Designing a nanobody against a catechol 2,3-dioxygenase-like enzyme

A tryptophan on a loop, just after two aspartates' worth of acidic surface, is the landmark of this site on a catechol 2,3-dioxygenase-like enzyme of the lactoylglutathione lyase family. Nearby strands and loops offer a mixture of aromatic rings and polar groups. The binder is a nanobody with three binding loops, CDR1 to CDR3. Every structure and outcome here is a computed prediction, and none has been tested in the laboratory.

The target sequence is: MEDQKSSTSSSDPTPKVTGIGGIFFFSDNPKETREWYAKNLGLDTNDWGSTFESRNVANPEEIESLQWSPFKKGDEYFSPSKKEFMINYRVQNIEGLIKKLKENGVTILDDIATYDYGKFVHILDADGNKIELWEPA

The starting nanobody is: QVQLVESGGGLVQPGGSLRLSCAASGFTIRLFSMYWVRQAPGKGPEWLSHMEPFNGNTKYTDSVKGRFTISRDNAKNTLYLQMNSLKPDDTAVYYCVAGFYPGGPRYYWGQGTQVTVSS

The two are predicted to dock like this:
Amino acid sequence: MEDQKSSTSSSDPTPKVTGIGGIFFFSDNPKETREWYAKNLGLDTNDWGSTFESRNVANPEEIESLQWSPFKKGDEYFSPSKKEFMINYRVQNIEGLIKKLKENGVTILDDIATYDYGKFVHILDADGNKIELWEPA
Amino acid sequence: QVQLVESGGGLVQPGGSLRLSCAASGFTIRLFSMYWVRQAPGKGPEWLSHMEPFNGNTKYTDSVKGRFTISRDNAKNTLYLQMNSLKPDDTAVYYCVAGFYPGGPRYYWGQGTQVTVSS
């Protein structure tokens, strides 16, 4: 029973997307964009954008976040994608997911990076969009 | 603007207690990794304690485990560090730190508050 919960110790969760954790998009002037949304649509913004809260349908006691952030056009964080947006997908069992994606021939752009707030890795989808995968801590 | 303002530092005798506060503005602390970090004279930064985003789970370095308690008040958007059984070796500047994660890892540091433990 090695690898069932994290990668399956007694019951590792099925590796999959569980939600959207971020929407990132290019802006000519991110500061002005954040100010426009704050003024006109009432977003609570800071230097990074705005964070939306929601409840998980399967476990309504959990509060989940979605980060909304404009990026300066041409920001290398989107590289190698040339698209003007990038989505962060919240996932469970990120190690298991990456193993399956490698087996399926999906382009993995970096190694899983572990931070105190979670694990991150980037891939390209079939259309060349860069995707940020995030397993929350 | 993201701001972190620490308070509650001061001079205290060995064995005493202090409670540090960190008033956060410009973001919701529940949604971010929050830390207490200290820096003693002539030493590198020591990351003492972590409050995980969302669930609020806590971690401590061995040197403070059992003596220090990190907590947060989400309604006041404030992080706390309760420091008990203080020792002269706890003398340092104490910083509140916030970690932002989606779109790339980034950290914001407060200006710090001085804690001095001496007879």

Residues are numbered sequentially along each chain, without an antibody numbering scheme. Each design is made from, and compared with, the best one so far, called the baseline. Substitutions are always in the binder.

What happens with F32R/E52A, which adds a positive charge to CDR1 and removes a negative one from CDR2? The pair is predicted to be harmful. In the starting design, F32 only grazes the target's T51, and E52 the target's D116 and A137. The variant cannot be placed reliably on the target, and such faint contacts do not explain why. The starting design remains the baseline.

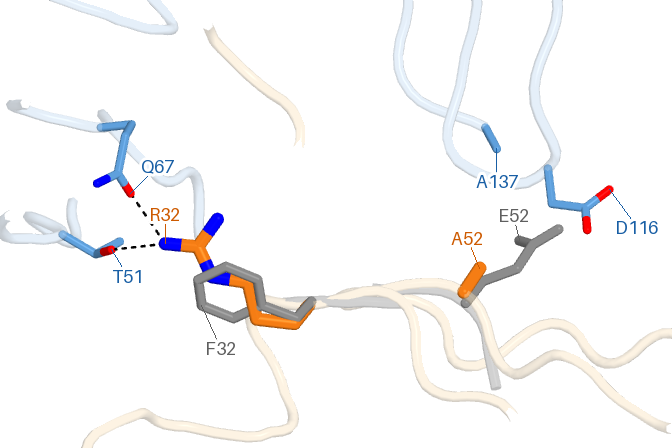
F32R/E52A near the target's T51, Q67, D116 and A137, with old side chains in gray, new ones in orange and target residues in blue. Here and below, any dashes link polar atoms that lie close in one sampled model; only those that persist from model to model count as bonds in the text.

What does Y108F do by taking a hydroxyl off CDR3? It is predicted to be helpful. The tyrosine hydrogen-bonds to the target's D47, whereas the phenylalanine lies against that landmark tryptophan, W48. In CDR1, L31 gains a backbone hydrogen bond to the target's Y117, while S33 stops resting on it. Burying a ring against W48 may be worth more than a hydrogen bond for which water can compete. Y108F enters the baseline.

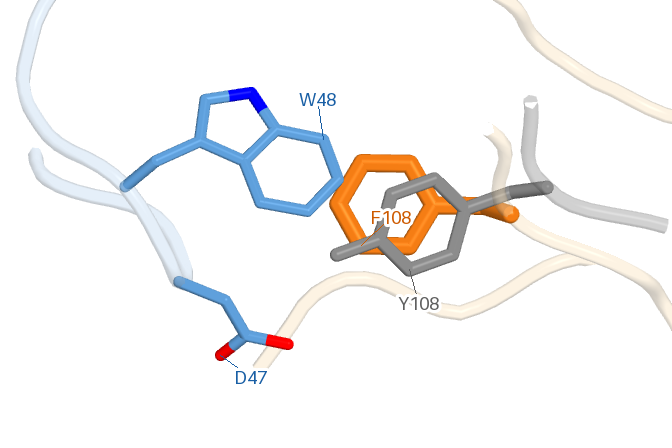
Y108F beside the target's D47 and W48.

And if F32Y adds a hydroxyl in CDR1? The prediction is that this is harmless, leaving the design about level. F32 now brushes the target's N46, W48 and Y117, while Y32 hydrogen-bonds to N46 and presses on W48. The binder's V2 also reaches the target's D47, and its F27 reaches N46. The extra contacts bring no clear gain, so the baseline keeps F32.

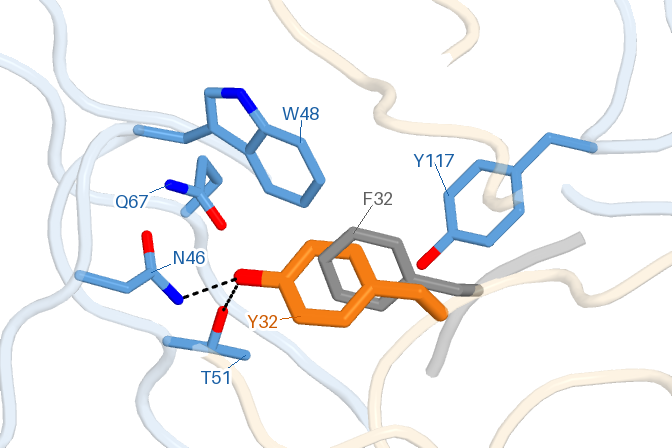
F32Y with the target's N46, W48, T51, Q67 and Y117.

How does CDR2 respond to H50K/E52Y? This design is predicted to be very harmful. H50 sits against the target's D116 and E52 skims its A137, but the variant has no dependable binding position. Lysine might seem a natural partner for an aspartate, yet it is long and flexible, and the new tyrosine adds bulk close by. Either could be responsible, and neither is kept.

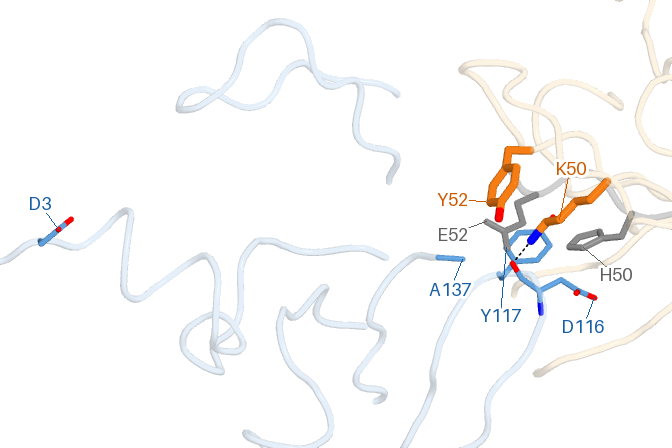
H50K/E52Y with the target's D3, D116, Y117 and A137.

What about F27P/E52D, a proline in CDR1 and a shorter acid in CDR2? Together they are predicted to be harmful. P27 sits closer against the target's N46 than F27 does, and D52 stays as marginal to A137 as the glutamate. The binder's F54, however, loses its contact with the target's S65. One of the substitutions may shift the loops, and the baseline stays as it is.

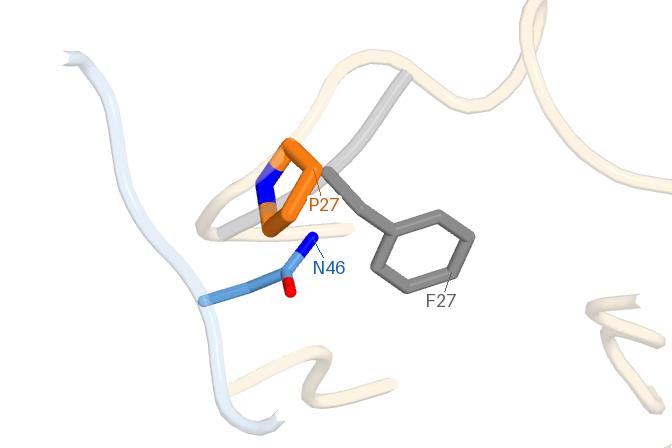
F27P next to the target's N46.

How does R30H/F108L fare, changing CDR1 and CDR3 together? A very harmful effect is predicted. In the baseline, R30 forms a salt bridge with the target's E53 and F108 leans on its W48. The variant finds no convincing placement. Histidine is shorter than arginine and mostly uncharged, and leucine lacks a flat ring, so both contacts could suffer. R30 and F108 stay.

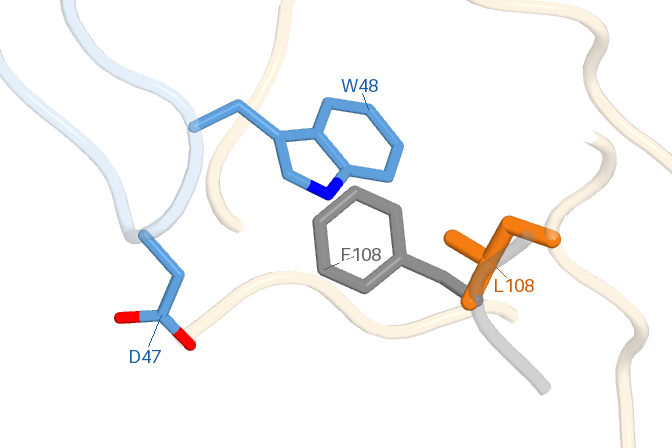
F108L beside the target's D47 and W48.

What comes of F32L in CDR1 with K59R in CDR2? The combination is predicted to be very harmful. L32 settles against the target's W48, and R59 forms a salt bridge with its D116, which K59 hardly reaches. Meanwhile the binder's F100 loses contact with the target's Y117. That loss may matter, but the contacts do not account for so large a drop. A new salt bridge is no guarantee of a better design, and the pair is dropped.

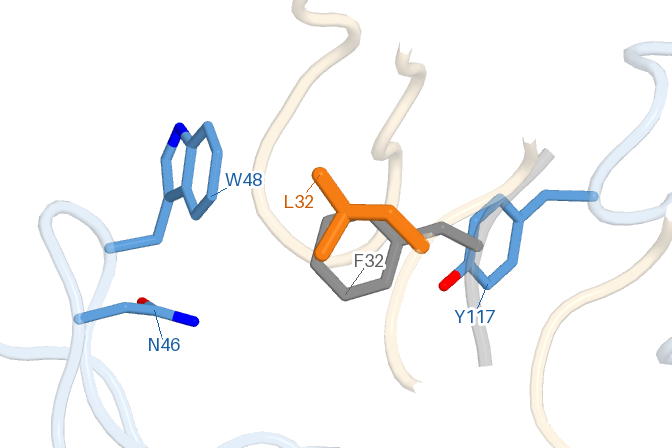
F32L among the target's N46, W48 and Y117.

Now take F32W in CDR1 and R106H in CDR3: what do they do? They are predicted to be harmful. Despite its size, W32 only grazes the target's N46 and gives up the light contacts of F32 with W48 and Y117. R106 lies against W48, while H106 makes no lasting contact. Both positions withdraw from the target's tryptophan, which plausibly explains the result. The baseline is unchanged.

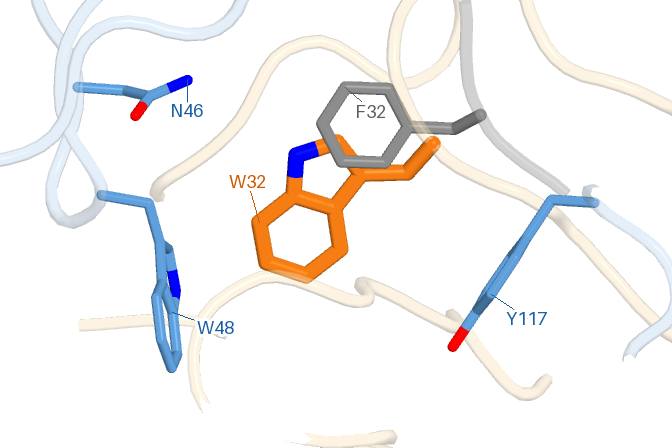
F32W with the target's N46, W48 and Y117.

What if F100L/P102I puts two branched hydrophobic side chains into CDR3? This is predicted to be helpful. F100 touches the target's Q67 and Y117, while L100 touches W48 and Q67. P102 already meets the target's Y117, F120 and W134, and I102 keeps these while extending to F24, Q67 and N88. The binder's G26 also gains a backbone hydrogen bond to the target's N46, and its F54 meets I63. Isoleucine appears to fill an aromatic pocket more fully than proline, although the credit belongs to the pair. Both join the baseline.

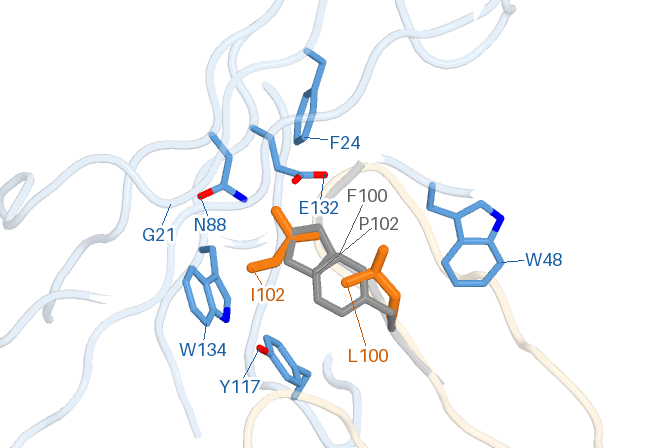
F100L/P102I with the target's G21, F24, W48, N88, Y117, E132 and W134.

Further along CDR3, what is the effect of G103M/P105V? It is predicted to be very harmful. The backbone of G103 hydrogen-bonds to the target's E132, and P105 rests on its Y115. With both replaced, no reliable complex emerges. Glycine and proline often set the shape of a turn, so losing either might distort the loop. Both original residues stay.

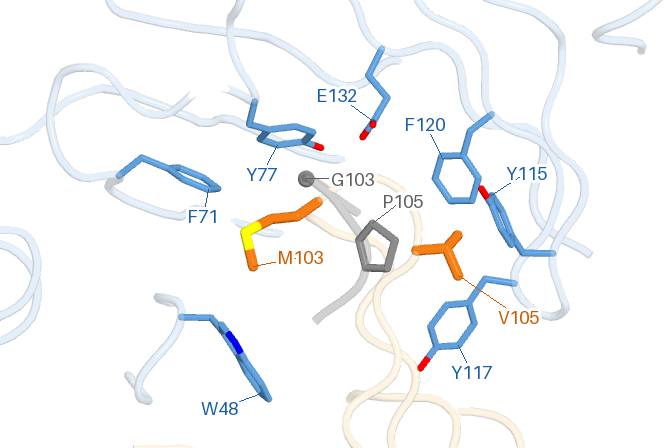
G103M/P105V with the target's W48, F71, Y77, Y115, Y117, F120 and E132.

How does the same loop take L100F/P105W, which restores one aromatic ring and adds another? The outcome is predicted to be very harmful. L100 contacts the target's W48 and Q67, and P105 its Y115, but the variant has no trustworthy placement. Earlier baselines accommodate F100, which casts suspicion on the loss of proline, though F100 could also crowd the newer I102. The design is set aside.

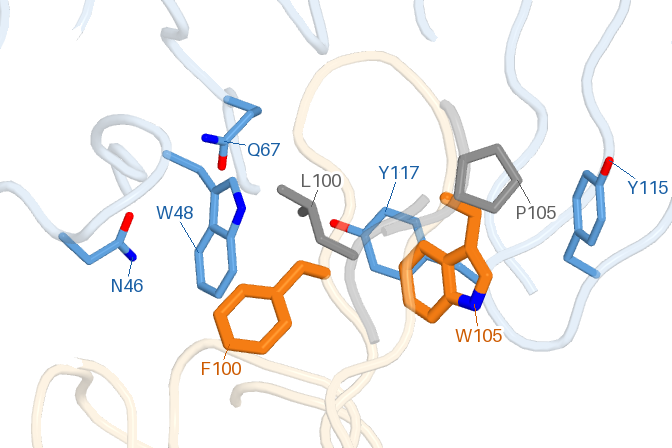
L100F/P105W with the target's N46, W48, Q67, Y115 and Y117.

What does G103S do on its own in CDR3? It is predicted to be very harmful. The baseline's backbone hydrogen bond to the target's E132 gives way to a complex that cannot be modelled with confidence. Because this substitution is isolated, the effect belongs to position 103. There may be no room for even a small side chain, or the backbone may need angles that only glycine adopts easily. G103 stays.

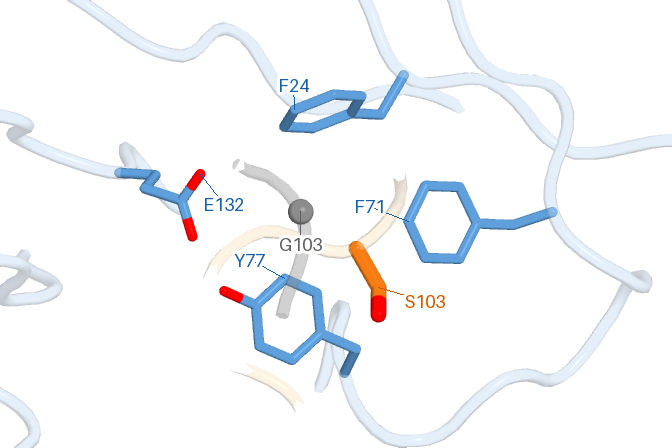
G103S near the target's F24, F71, Y77 and E132.

And R30L in CDR1 combined with G103N in CDR3? This pair is predicted to be very harmful as well. Leucine cannot make R30's salt bridge with the target's E53, and asparagine replaces the glycine that bonds to E132. No credible placement results. Since the serine variant shows that replacing G103 can be enough, this design says little about R30. The baseline holds.

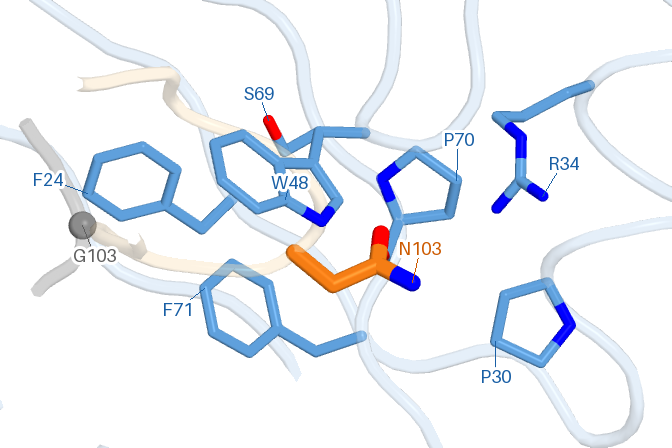
G103N, with the variant laid onto the earlier design's pose, near the target's F24, P30, R34, W48, S69, P70 and F71.

What happens when F32Y returns in CDR1, this time with Y101V in CDR3? The design is predicted to be helpful. F32 only skims the target's T51, whereas Y32 hydrogen-bonds to N46 and T51 and lies against W48. V101 keeps the tyrosine's contacts with the target's Y115, Y117 and F120 using a much smaller side chain.

The surroundings adjust too. The binder's V2 trades the target's N46 for a backbone hydrogen bond to D47, and its F27 meets N46 and W48, while G26 and L31 lose their backbone hydrogen bonds. F32Y alone is neutral on an earlier baseline, so the gain may come from the valine or from the combination with the altered CDR3. Both substitutions are carried forward.

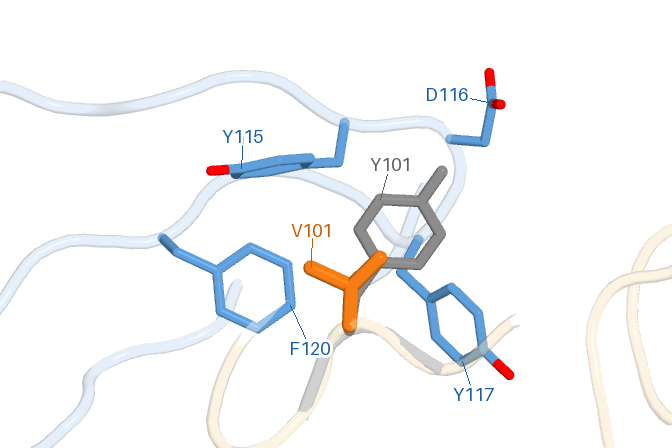
Y101V with the target's Y115, D116, Y117 and F120.

What follows from S33G/I102F, which shrinks a CDR1 residue and enlarges one in CDR3? The change is predicted to be very harmful. G33 keeps the backbone hydrogen bond to the target's Y117 but loses the serine's packing there. F102 occupies the same pocket as isoleucine, without reaching the target's N88. The binder's G103 switches its hydrogen bond from the target's E132 to Y77, which G104 releases. Its R106 gains the target's F71, and its F54 loses I63. The larger ring may push the turn out of position, though S33G could contribute. Neither is kept.

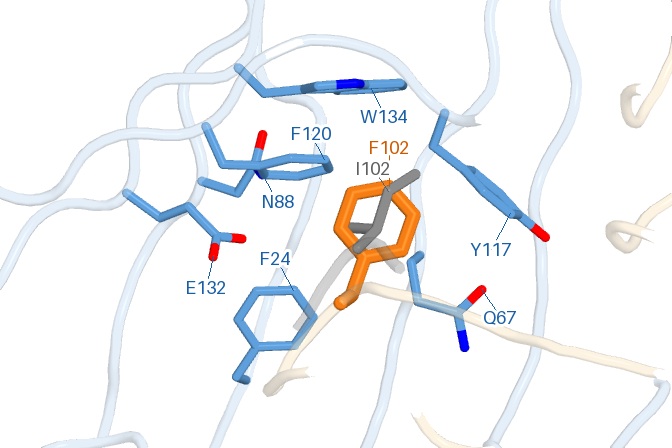
I102F among the target's F24, Q67, N88, Y117, F120, E132 and W134.

The best design overall carries F32Y/F100L/Y101V/P102I/Y108F. It is predicted to be far better than the start, with moderate confidence in its modelled interface.

Its sequence is: QVQLVESGGGLVQPGGSLRLSCAASGFTIRLYSMYWVRQAPGKGPEWLSHMEPFNGNTKYTDSVKGRFTISRDNAKNTLYLQMNSLKPDDTAVYYCVAGLVIGGPRYFWGQGTQVTVSS

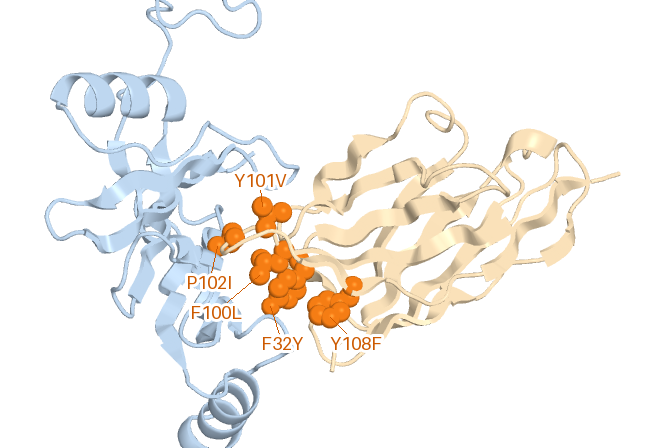
The final complex, with the target in pale blue, the binder in pale orange and side chains that differ from the start as orange spheres.

What, then, does this target want from a binder? The predictions favor a CDR3 with compact hydrophobic side chains: L100 against the target's W48, Q67 and Y117, V101 against Y115, Y117 and F120, and I102 in the pocket lined by F24, F120 and W134. They favor keeping the turn that follows, where the backbones of G103 and G104 bond to the target's E132 and Y77, and P105 rests on Y115. They also favor covering the target's W48 with the binder's F108, Y32 and R106, with Y32 adding hydrogen bonds to N46 and T51. Around this core, the best design retains R30 opposite the target's E53, S33 on Y117, and Y35 and H50 at D116.

The clearest thing to avoid is a side chain at binder position 103. The predictions also lean against replacing P105, R30, H50 or E52, and against an aromatic ring at 102, although each of those is tested only alongside another substitution.